# Fitting a nanobody to the helices of PatD

A helical surface that mixes greasy and charged side chains poses two problems for a binder. It must cover the nonpolar groups closely enough to displace water, and it must leave each charge either solvated or paired. This site on the heterocyst frequency control protein PatD, from Oscillatoriales, is such a surface, with isoleucine, valine and tyrosine lying between two aspartates.

Target sequence: MLTKEFHKAIAQFRQSLEKLQKTMVSDQSDVNQMTEAFGEVQTVFESRIMQLCDSDSQLQLQSYITETHKQMRLLGLDLRFLKASRHSATTRERLASMRDRISILIGYSTVVLDKTID

Starting nanobody: EVQLVESGGGLVQPGGSLTLSCAASGFITEYVGIAWYRQAPGKKRELVAGITIEGTTKYMDSVKGRFTISRDNAKNSVYLQMNSLRAEDTAVYYCARGPFVRGRFLPPLHWGQGTLVTVSS

Structure prediction before any mutation:
């Protein structure tokens, strides 16, 4: 059970994640483009997702928020390490980690978006 | 609305076999998988087996070699074949849907109602 506002917010969030994912498709990913797309993801998360939390949320929604918040923090850290990388192996590892976290975030959003709007 | 409906539970003797089915109206995607969990009396719910869209499978150690998870995309169904059943396999078995990335099934958000498997002599 989702409110119409929460469903719209999660759909916008997933869309921003998909935009970020697209900046990471090539072997020669542009860090500036990634940083810009991540900024949009973070803005939607903080201004929409976190603003719709309340104490009466369903258990599944509470779990979504908790897991999503954790992954967002770790993704931000991954981006910081990527920007500081000087070795190609370290860069490749950070990109793989970031891709995995984006996939996890899209997965959680997809599962929640399959619920009926209240 | 996505629904997960388990069937196939029942009473079986030790060493017996049982096939569980999970009818799912939602799809397995590159980001979302289907897994079987179980909960024995007084225990926490634990992952038993999971499957990805590519057909990659994961099993808990205690069921490896005895249980097989499979998928029929045409029927939107996932199956758990349980062989060589033991008393400790007695539990309510749940079908669940959630993120499945790099062979790890993260905490699912979507659960079926469960089907009881009792292994008793």
């Amino acid at each position: 059970m989702l409110t119409k506002e929460f469903h719209k917010a999660i759909a916008q969030f997933r869309q921003s994640l998909e935009k970020l994912q697209k900046t990471m498709v090539s072997d020669q990913s542009d860090v500036n483009q990634m940083t810009e797309a991540f900024g949009e993801v973070q803005t939607v998360f903080e201004s929409r997702i976190m603003q719709l939390c309340d104490s009466d949320s369903q258990l599944q929604l509470q779990s979504y928020i908790t897991e999503t918040h954790k992954q967002m923090r770790l993704l931000g850290l991954d981006l910081r390490f990527l920007k500081a990388s000087r070795h190609s192996a370290t860069t490749r590892e950070r990109l793989a980690s970031m891709r995995d976290r984006i996939s996890i975030l899209i997965g959680y959003s997809t599962v929640v978006l399959d619920k009926t709007i209240d | 609305e996505v629904q997960l409906v388990e069937s196939g539970g029942g009473l079986v003797q030790p060493g017996g076999s049982l096939t569980l089915s999970c009818a799912a109206s939602g799809f397995i995607t590159e980001y979302v998988g289907i897994a079987w969990y179980r909960q024995a009396p007084g225990k926490k719910r634990e992952l038993v087996a999971g499957i990805t869209i590519e057909g990659t499978t994961k099993y808990m150690d205690s069921v490896k070699g005895r249980f097989t998870i499979s998928r029929d995309n045409a029927k939107n169904s996932v199956y758990l074949q349980m062989n060589s059943l033991r008393a400790e396999d007695t539990a309510v078995y749940y079908c669940a849907r959630g993120p499945f990335v790099r062979g790890r099934f993260l905490p699912p958000l979507h659960w079926g109602q469960g089907t009881l498997v009792t292994v008793s002599s």

Numbering runs sequentially along each chain, rather than by an antibody scheme. Nothing here is measured: every structure and outcome is a computed prediction. Each step mutates the baseline, the best design so far.

## 1. L106R

Leu106, in the binder's CDR3 loop, rests on target Ile104. For L106R, the predicted outcome is a gain of affinity, making this the baseline. Arginine keeps that contact and also reaches target Tyr108, probably because it is longer. Nearby, binder Pro99 picks up target Ile104, while binder Leu109 loses target Val111.

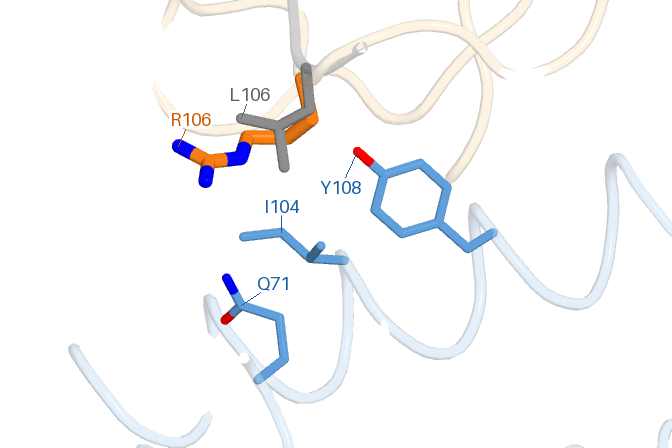
L106R beside target Gln71, Ile104 and Tyr108, with the old side chain gray, the new one orange and target residues blue. The close-ups each come from a single predicted structure, whose polar contacts are dashed; a bond that most other predictions lack is treated as absent in the text.

## 2. Y31F + R97E

Tyr31 in CDR1 hydrogen-bonds to target Gln21 and lies against Ser103 and Ile106; Arg97 in CDR3 forms a salt bridge with target Asp114. If tested, this variant should come out far behind the baseline. No reliable binding pose emerges. Phenylalanine lacks the hydrogen-bonding hydroxyl and glutamate would repel the aspartate, so either mutation could be responsible.

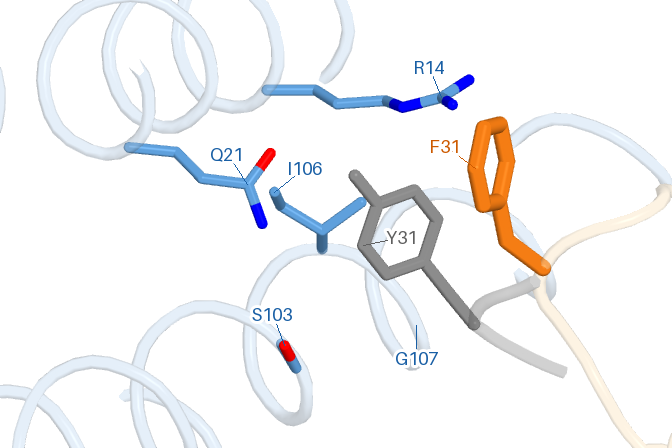
Y31F overlaid on the baseline pose, near target Gln21, Ser103 and Ile106.

## 3. L109N

Leu109 in CDR3 nestles among target Ser63, Tyr64 and Tyr108. Judged against the baseline, the L109N variant's predicted hold is far looser. The binder can no longer be placed with confidence. Polar asparagine is probably a poor substitute for hydrocarbon between two aromatic rings.

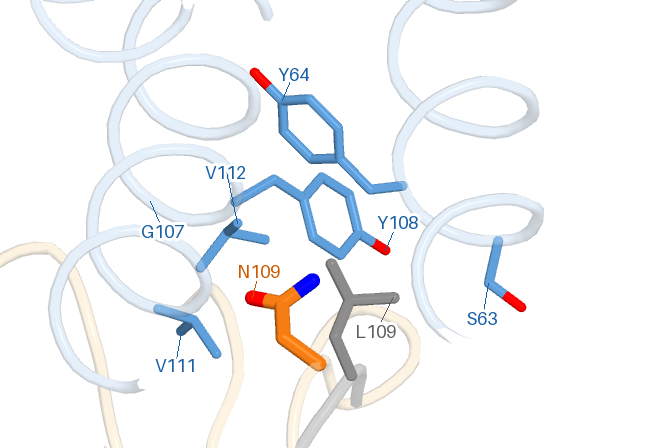
L109N overlaid on the baseline pose, near target Ser63, Tyr64 and Tyr108.

## 4. T52S + R106Y

Thr52 in CDR2 makes no lasting contact, while binder Arg106 touches target Ile104 and Tyr108. With T52S + R106Y, the nanobody is expected to bind much more avidly, and both mutations are kept. Ser52 stays uninvolved, and Tyr106 covers target Ile104. Its flat ring may suit that nonpolar surface, though the contacts alone don't explain the gain and neither mutation is tried separately.

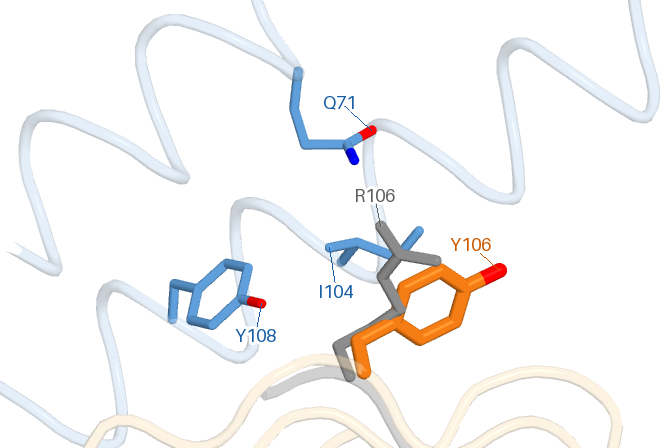
R106Y beside target Gln71, Ile104 and Tyr108.

## 5. P99L + R102H

In CDR3, Pro99 sits against target Ile104, Gly107 and Tyr108, and binder Arg102 pairs with target Asp100. Carrying both mutations, the binder is severely impaired in predicted binding relative to the baseline. Its placement becomes uncertain. Leucine may disrupt the close fit of proline's rigid ring, and the shorter, mostly neutral histidine is unlikely to keep the salt bridge.

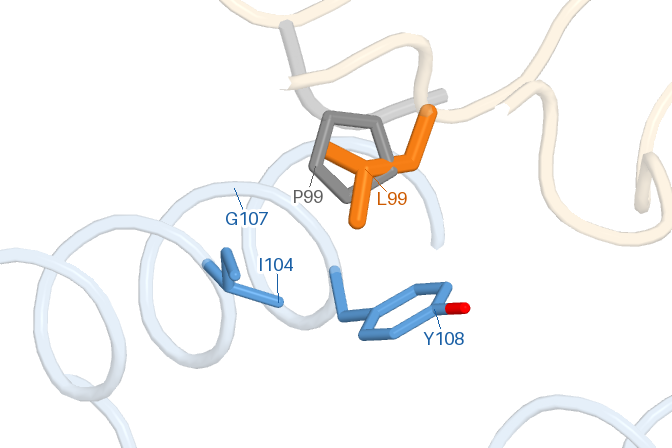
P99L beside target Ile104, Gly107 and Tyr108.

## 6. R97H + L109W

Binder Arg97 bridges to target Asp114 and touches Val111; binder Leu109 contacts target Ser63, Tyr64 and Tyr108. The prediction for this pair is a large loss of affinity. There is no dependable pose to inspect, but a lost charge pair, an oversized tryptophan or both could explain it.

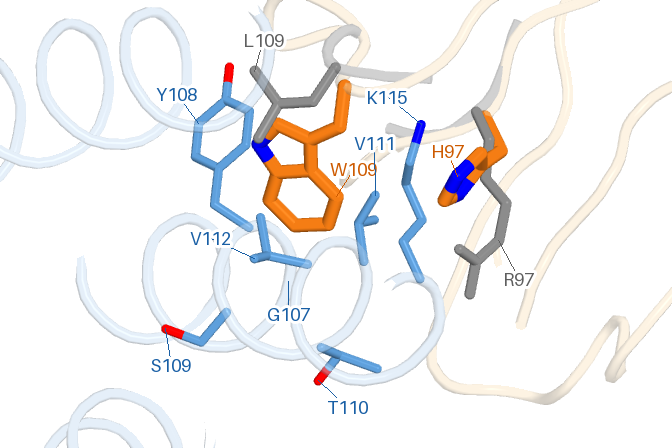
R97H + L109W overlaid on the baseline pose, near target Tyr108, Val111 and Lys115.

## 7. T29S + L109I

Thr29 in CDR1 only grazes target Thr110, and binder Leu109 still meets target Ser63, Tyr64 and Tyr108. In a test, this variant should finish ahead of the baseline, which it now replaces. Ser29 remains peripheral, while Ile109 keeps leucine's partners and adds target Val111. Branching closer to the backbone may fit better here, although the serine could also contribute.

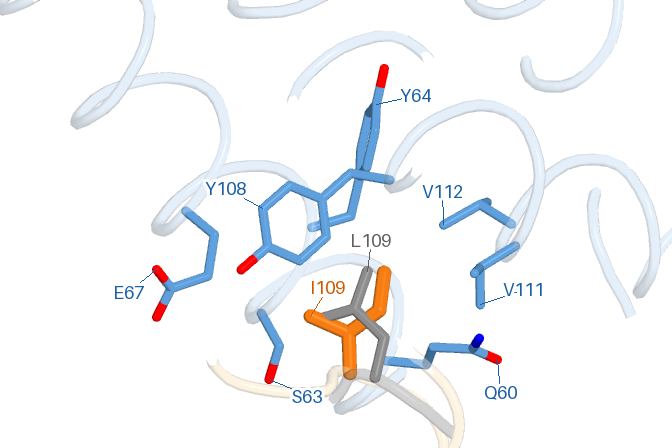
L109I among target Ser63, Tyr64, Tyr108 and Val111.

## 8. V101S

Val101 in CDR3 presses against target Asp100, Ser103 and Ile104. Compared with the baseline, V101S has a much looser modelled grip. Serine hydrogen-bonds to target Asp100, but the packing disappears, as does binder Arg102's salt bridge. The new bond apparently cannot repay those losses.

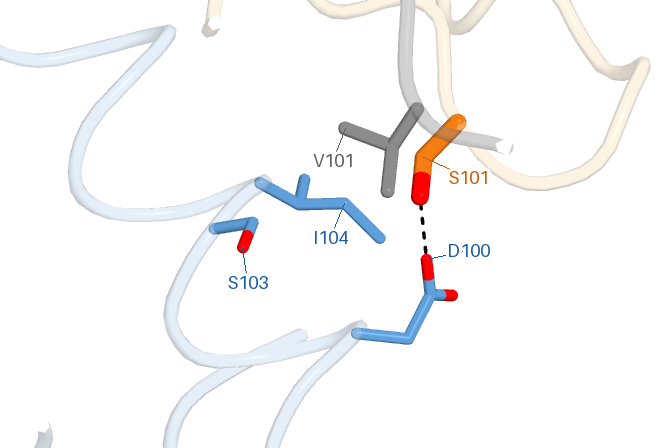
V101S beside target Asp100, Ser103 and Ile104.

## 9. H110K

His110 in CDR3 leans on target Val111. With H110K, the nanobody is expected to bind about as before, so the baseline stands. Lysine gives up that contact and sits near the like-charged target Lys115. Both seem to cost little, perhaps because the flexible side chains stay solvated.

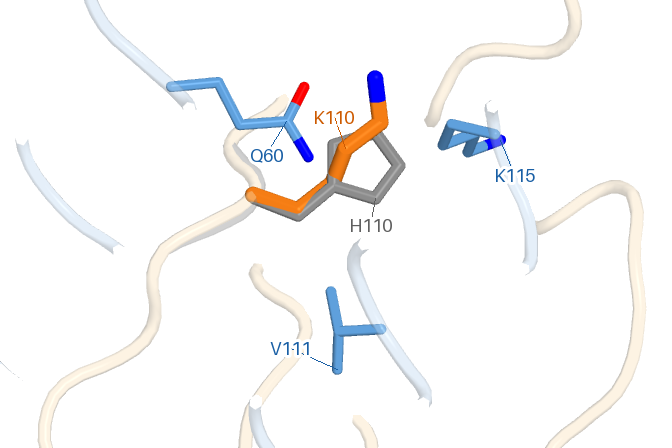
H110K beside target Gln60, Val111 and Lys115.

## 10. Y106F + I109L

Binder Tyr106 covers target Ile104, and binder Ile109 contacts target Ser63, Tyr64, Tyr108 and Val111. Carrying this pair, the binder is predicted to be impaired relative to the baseline. Phe106 keeps its partner, but Leu109 loses target Val111, while binder His110 gains target Lys115. The altered branching, the missing hydroxyl or both may matter.

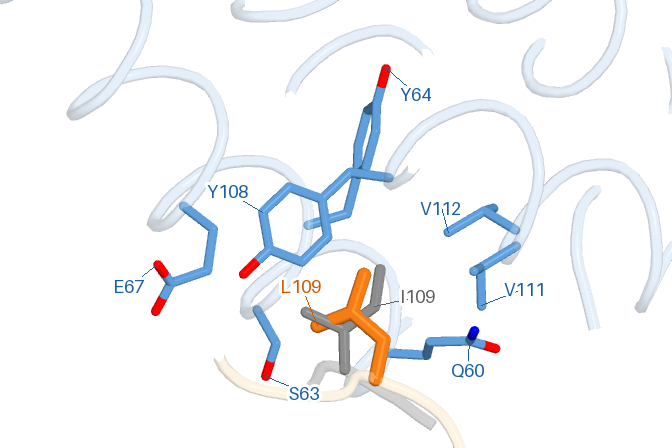
I109L among target Ser63, Tyr64, Tyr108 and Val111.

## 11. K58L

Lys58 in CDR2 has no regular partner on the target. For K58L, the computed result is essentially unchanged affinity, and the mutation is not kept. Leucine finds no partner either, which likely explains the indifference.

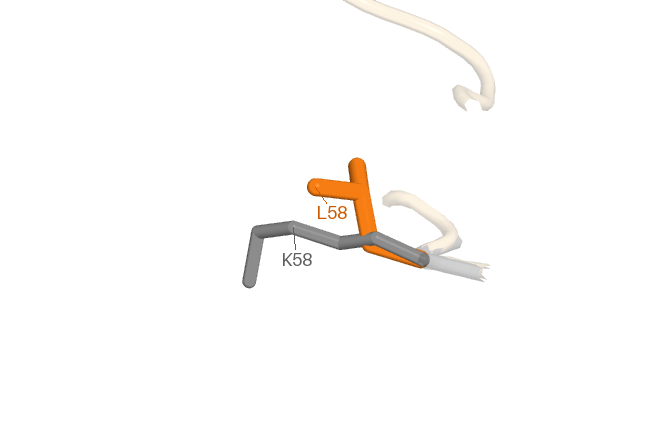
K58L, with no target residue close enough to draw.

## 12. V32Q

Val32 in CDR1 lies over target Gly107, Thr110 and Val111. If V32Q is tested, it should fall behind the baseline. Glutamine still touches the latter two and hydrogen-bonds to the glycine's backbone. Binder His110 gains target Lys115, but binder Arg102 loses its packing against target Asp100. Stripping water from the amide may cost more than the new bond returns.

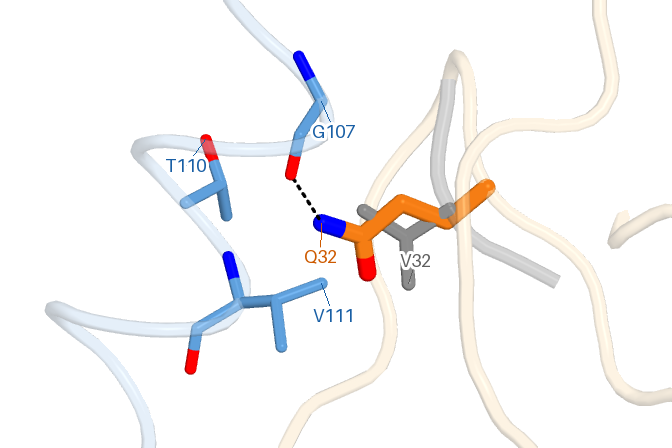
V32Q beside target Gly107, Thr110 and Val111.

## 13. R102I + I109F

Binder Arg102 touches and charge-pairs with target Asp100; binder Ile109 sits among target Ser63, Tyr64, Tyr108 and Val111. Against the baseline, this variant's computed hold is far weaker. No convincing complex forms. Isoleucine cannot make the salt bridge, and phenylalanine may be too bulky beside the tyrosines.

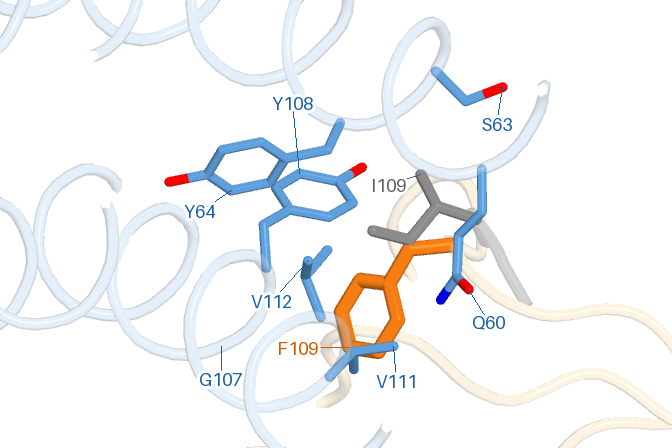
I109F overlaid on the baseline pose, near target Tyr64, Tyr108 and Val111.

## 14. Y106M + I109Y

Binder Tyr106 rests on target Ile104, and binder Ile109 occupies the patch around target Tyr64 and Tyr108. With both replaced, the nanobody is expected to bind far less avidly. Its pose is unresolved. Methionine gives up a flat ring, while the new tyrosine may crowd the patch.

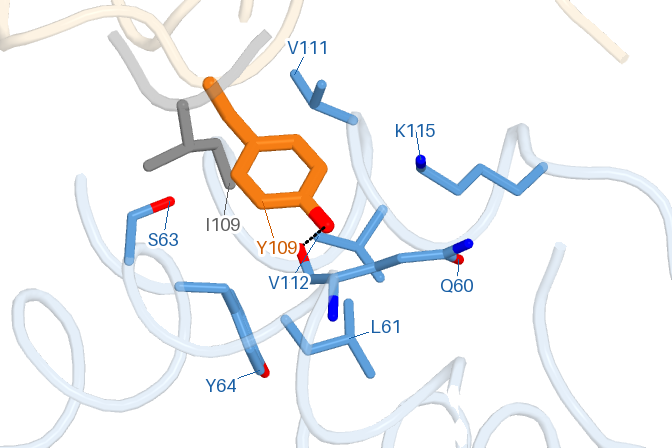
I109Y among target Ser63, Tyr64, Val111 and Lys115.

## 15. F27Y

Phe27 in CDR1 lies against target Asp114. Carrying F27Y, the binder is about unchanged in predicted binding, so phenylalanine stays. Tyrosine keeps the contact and adds a hydrogen bond to that aspartate, perhaps merely replacing one from water.

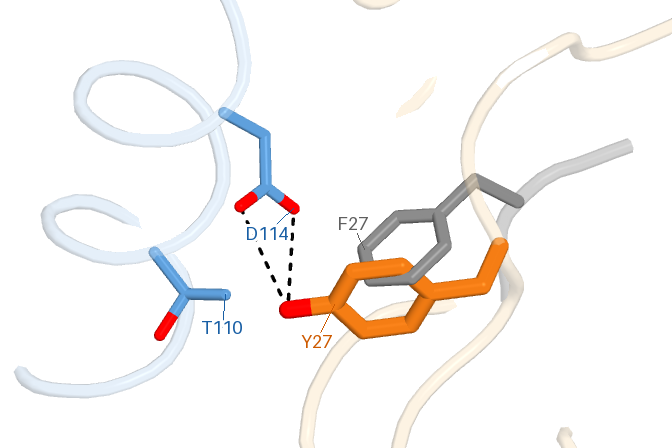
F27Y beside target Thr110 and Asp114.

## 16. Y31L + G98L

Binder Tyr31 engages target Gln21, Ser103 and Ile106, while Gly98 in CDR3 just brushes target Val111. The predicted outcome is a steep loss of affinity. No trustworthy pose is available. Leucine removes both ring and hydroxyl at position 31, and at 98 it may demand room the loop lacks.

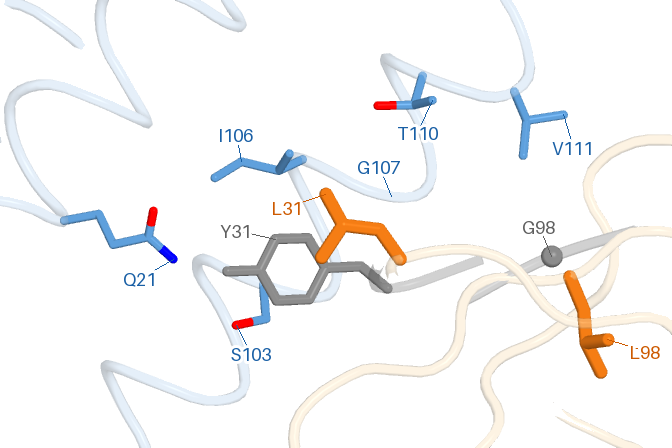
Y31L + G98L overlaid on the baseline pose, near target Gln21, Ile106 and Val111.

## 17. Y106L + I109L

Binder Tyr106 contacts target Ile104, and binder Ile109 meets target Ser63, Tyr64, Tyr108 and Val111. Put to the test, this variant should trail the baseline by a wide margin. Leu106 keeps its partner, but Leu109 loses target Val111 and binder Pro107 loses target Glu67. Step 10 differs only at position 106 and suffers less, suggesting that a ring serves better there than leucine.

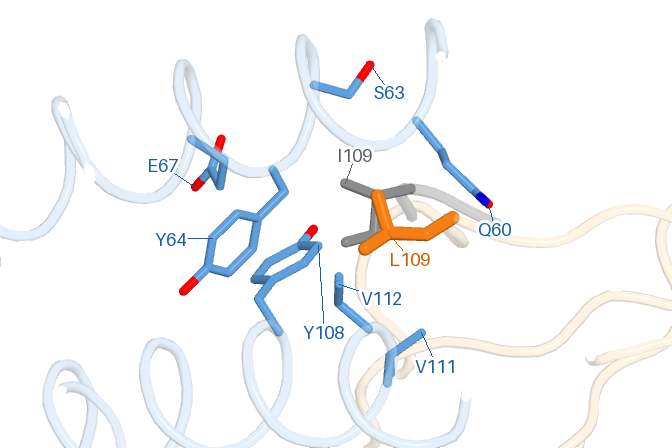
I109L among target Tyr64, Glu67, Tyr108 and Val111.

## What PatD wants from a binder

The best design comes from step 7. It carries T29S + T52S + L106Y + L109I relative to the start and is predicted to bind far better, with a confidently modelled interface.

Final sequence: EVQLVESGGGLVQPGGSLTLSCAASGFISEYVGIAWYRQAPGKKRELVAGISIEGTTKYMDSVKGRFTISRDNAKNSVYLQMNSLRAEDTAVYYCARGPFVRGRFYPPIHWGQGTLVTVSS

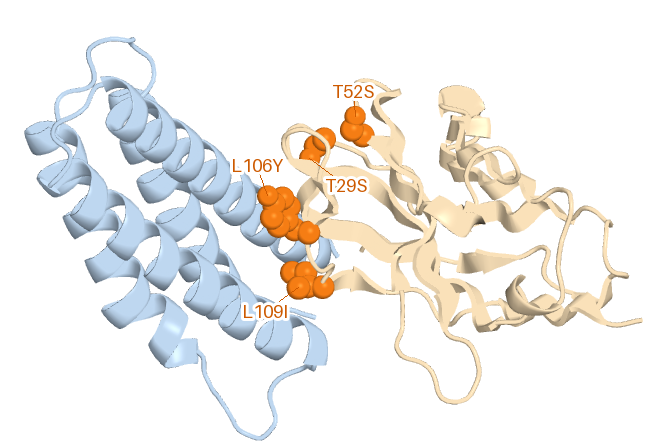
The final complex, with the target pale blue, the binder pale orange and side chains that differ from the start as orange spheres.

The predictions favor close nonpolar packing from CDR3: tyrosine at binder position 106 over target Ile104, valine at binder position 101, and isoleucine at 109 beside target Tyr64 and Tyr108. In CDR1, Val32 is preferred to glutamine. The best design also keeps Tyr31, Gly98 and Pro99, with Arg97 and Arg102 pairing with target Asp114 and Asp100, respectively, though the evidence for these comes from double mutations.

The predictions argue against the polar replacements tried at binder positions 32, 101 and 109. Aromatic residues at 109 also fare badly, although always alongside another mutation. Positions 27, 58 and 110 tolerate the substitutions tried without benefiting. Overall, the models favor a snug hydrophobic center flanked by salt bridges, and give little reward for extra hydrogen bonds.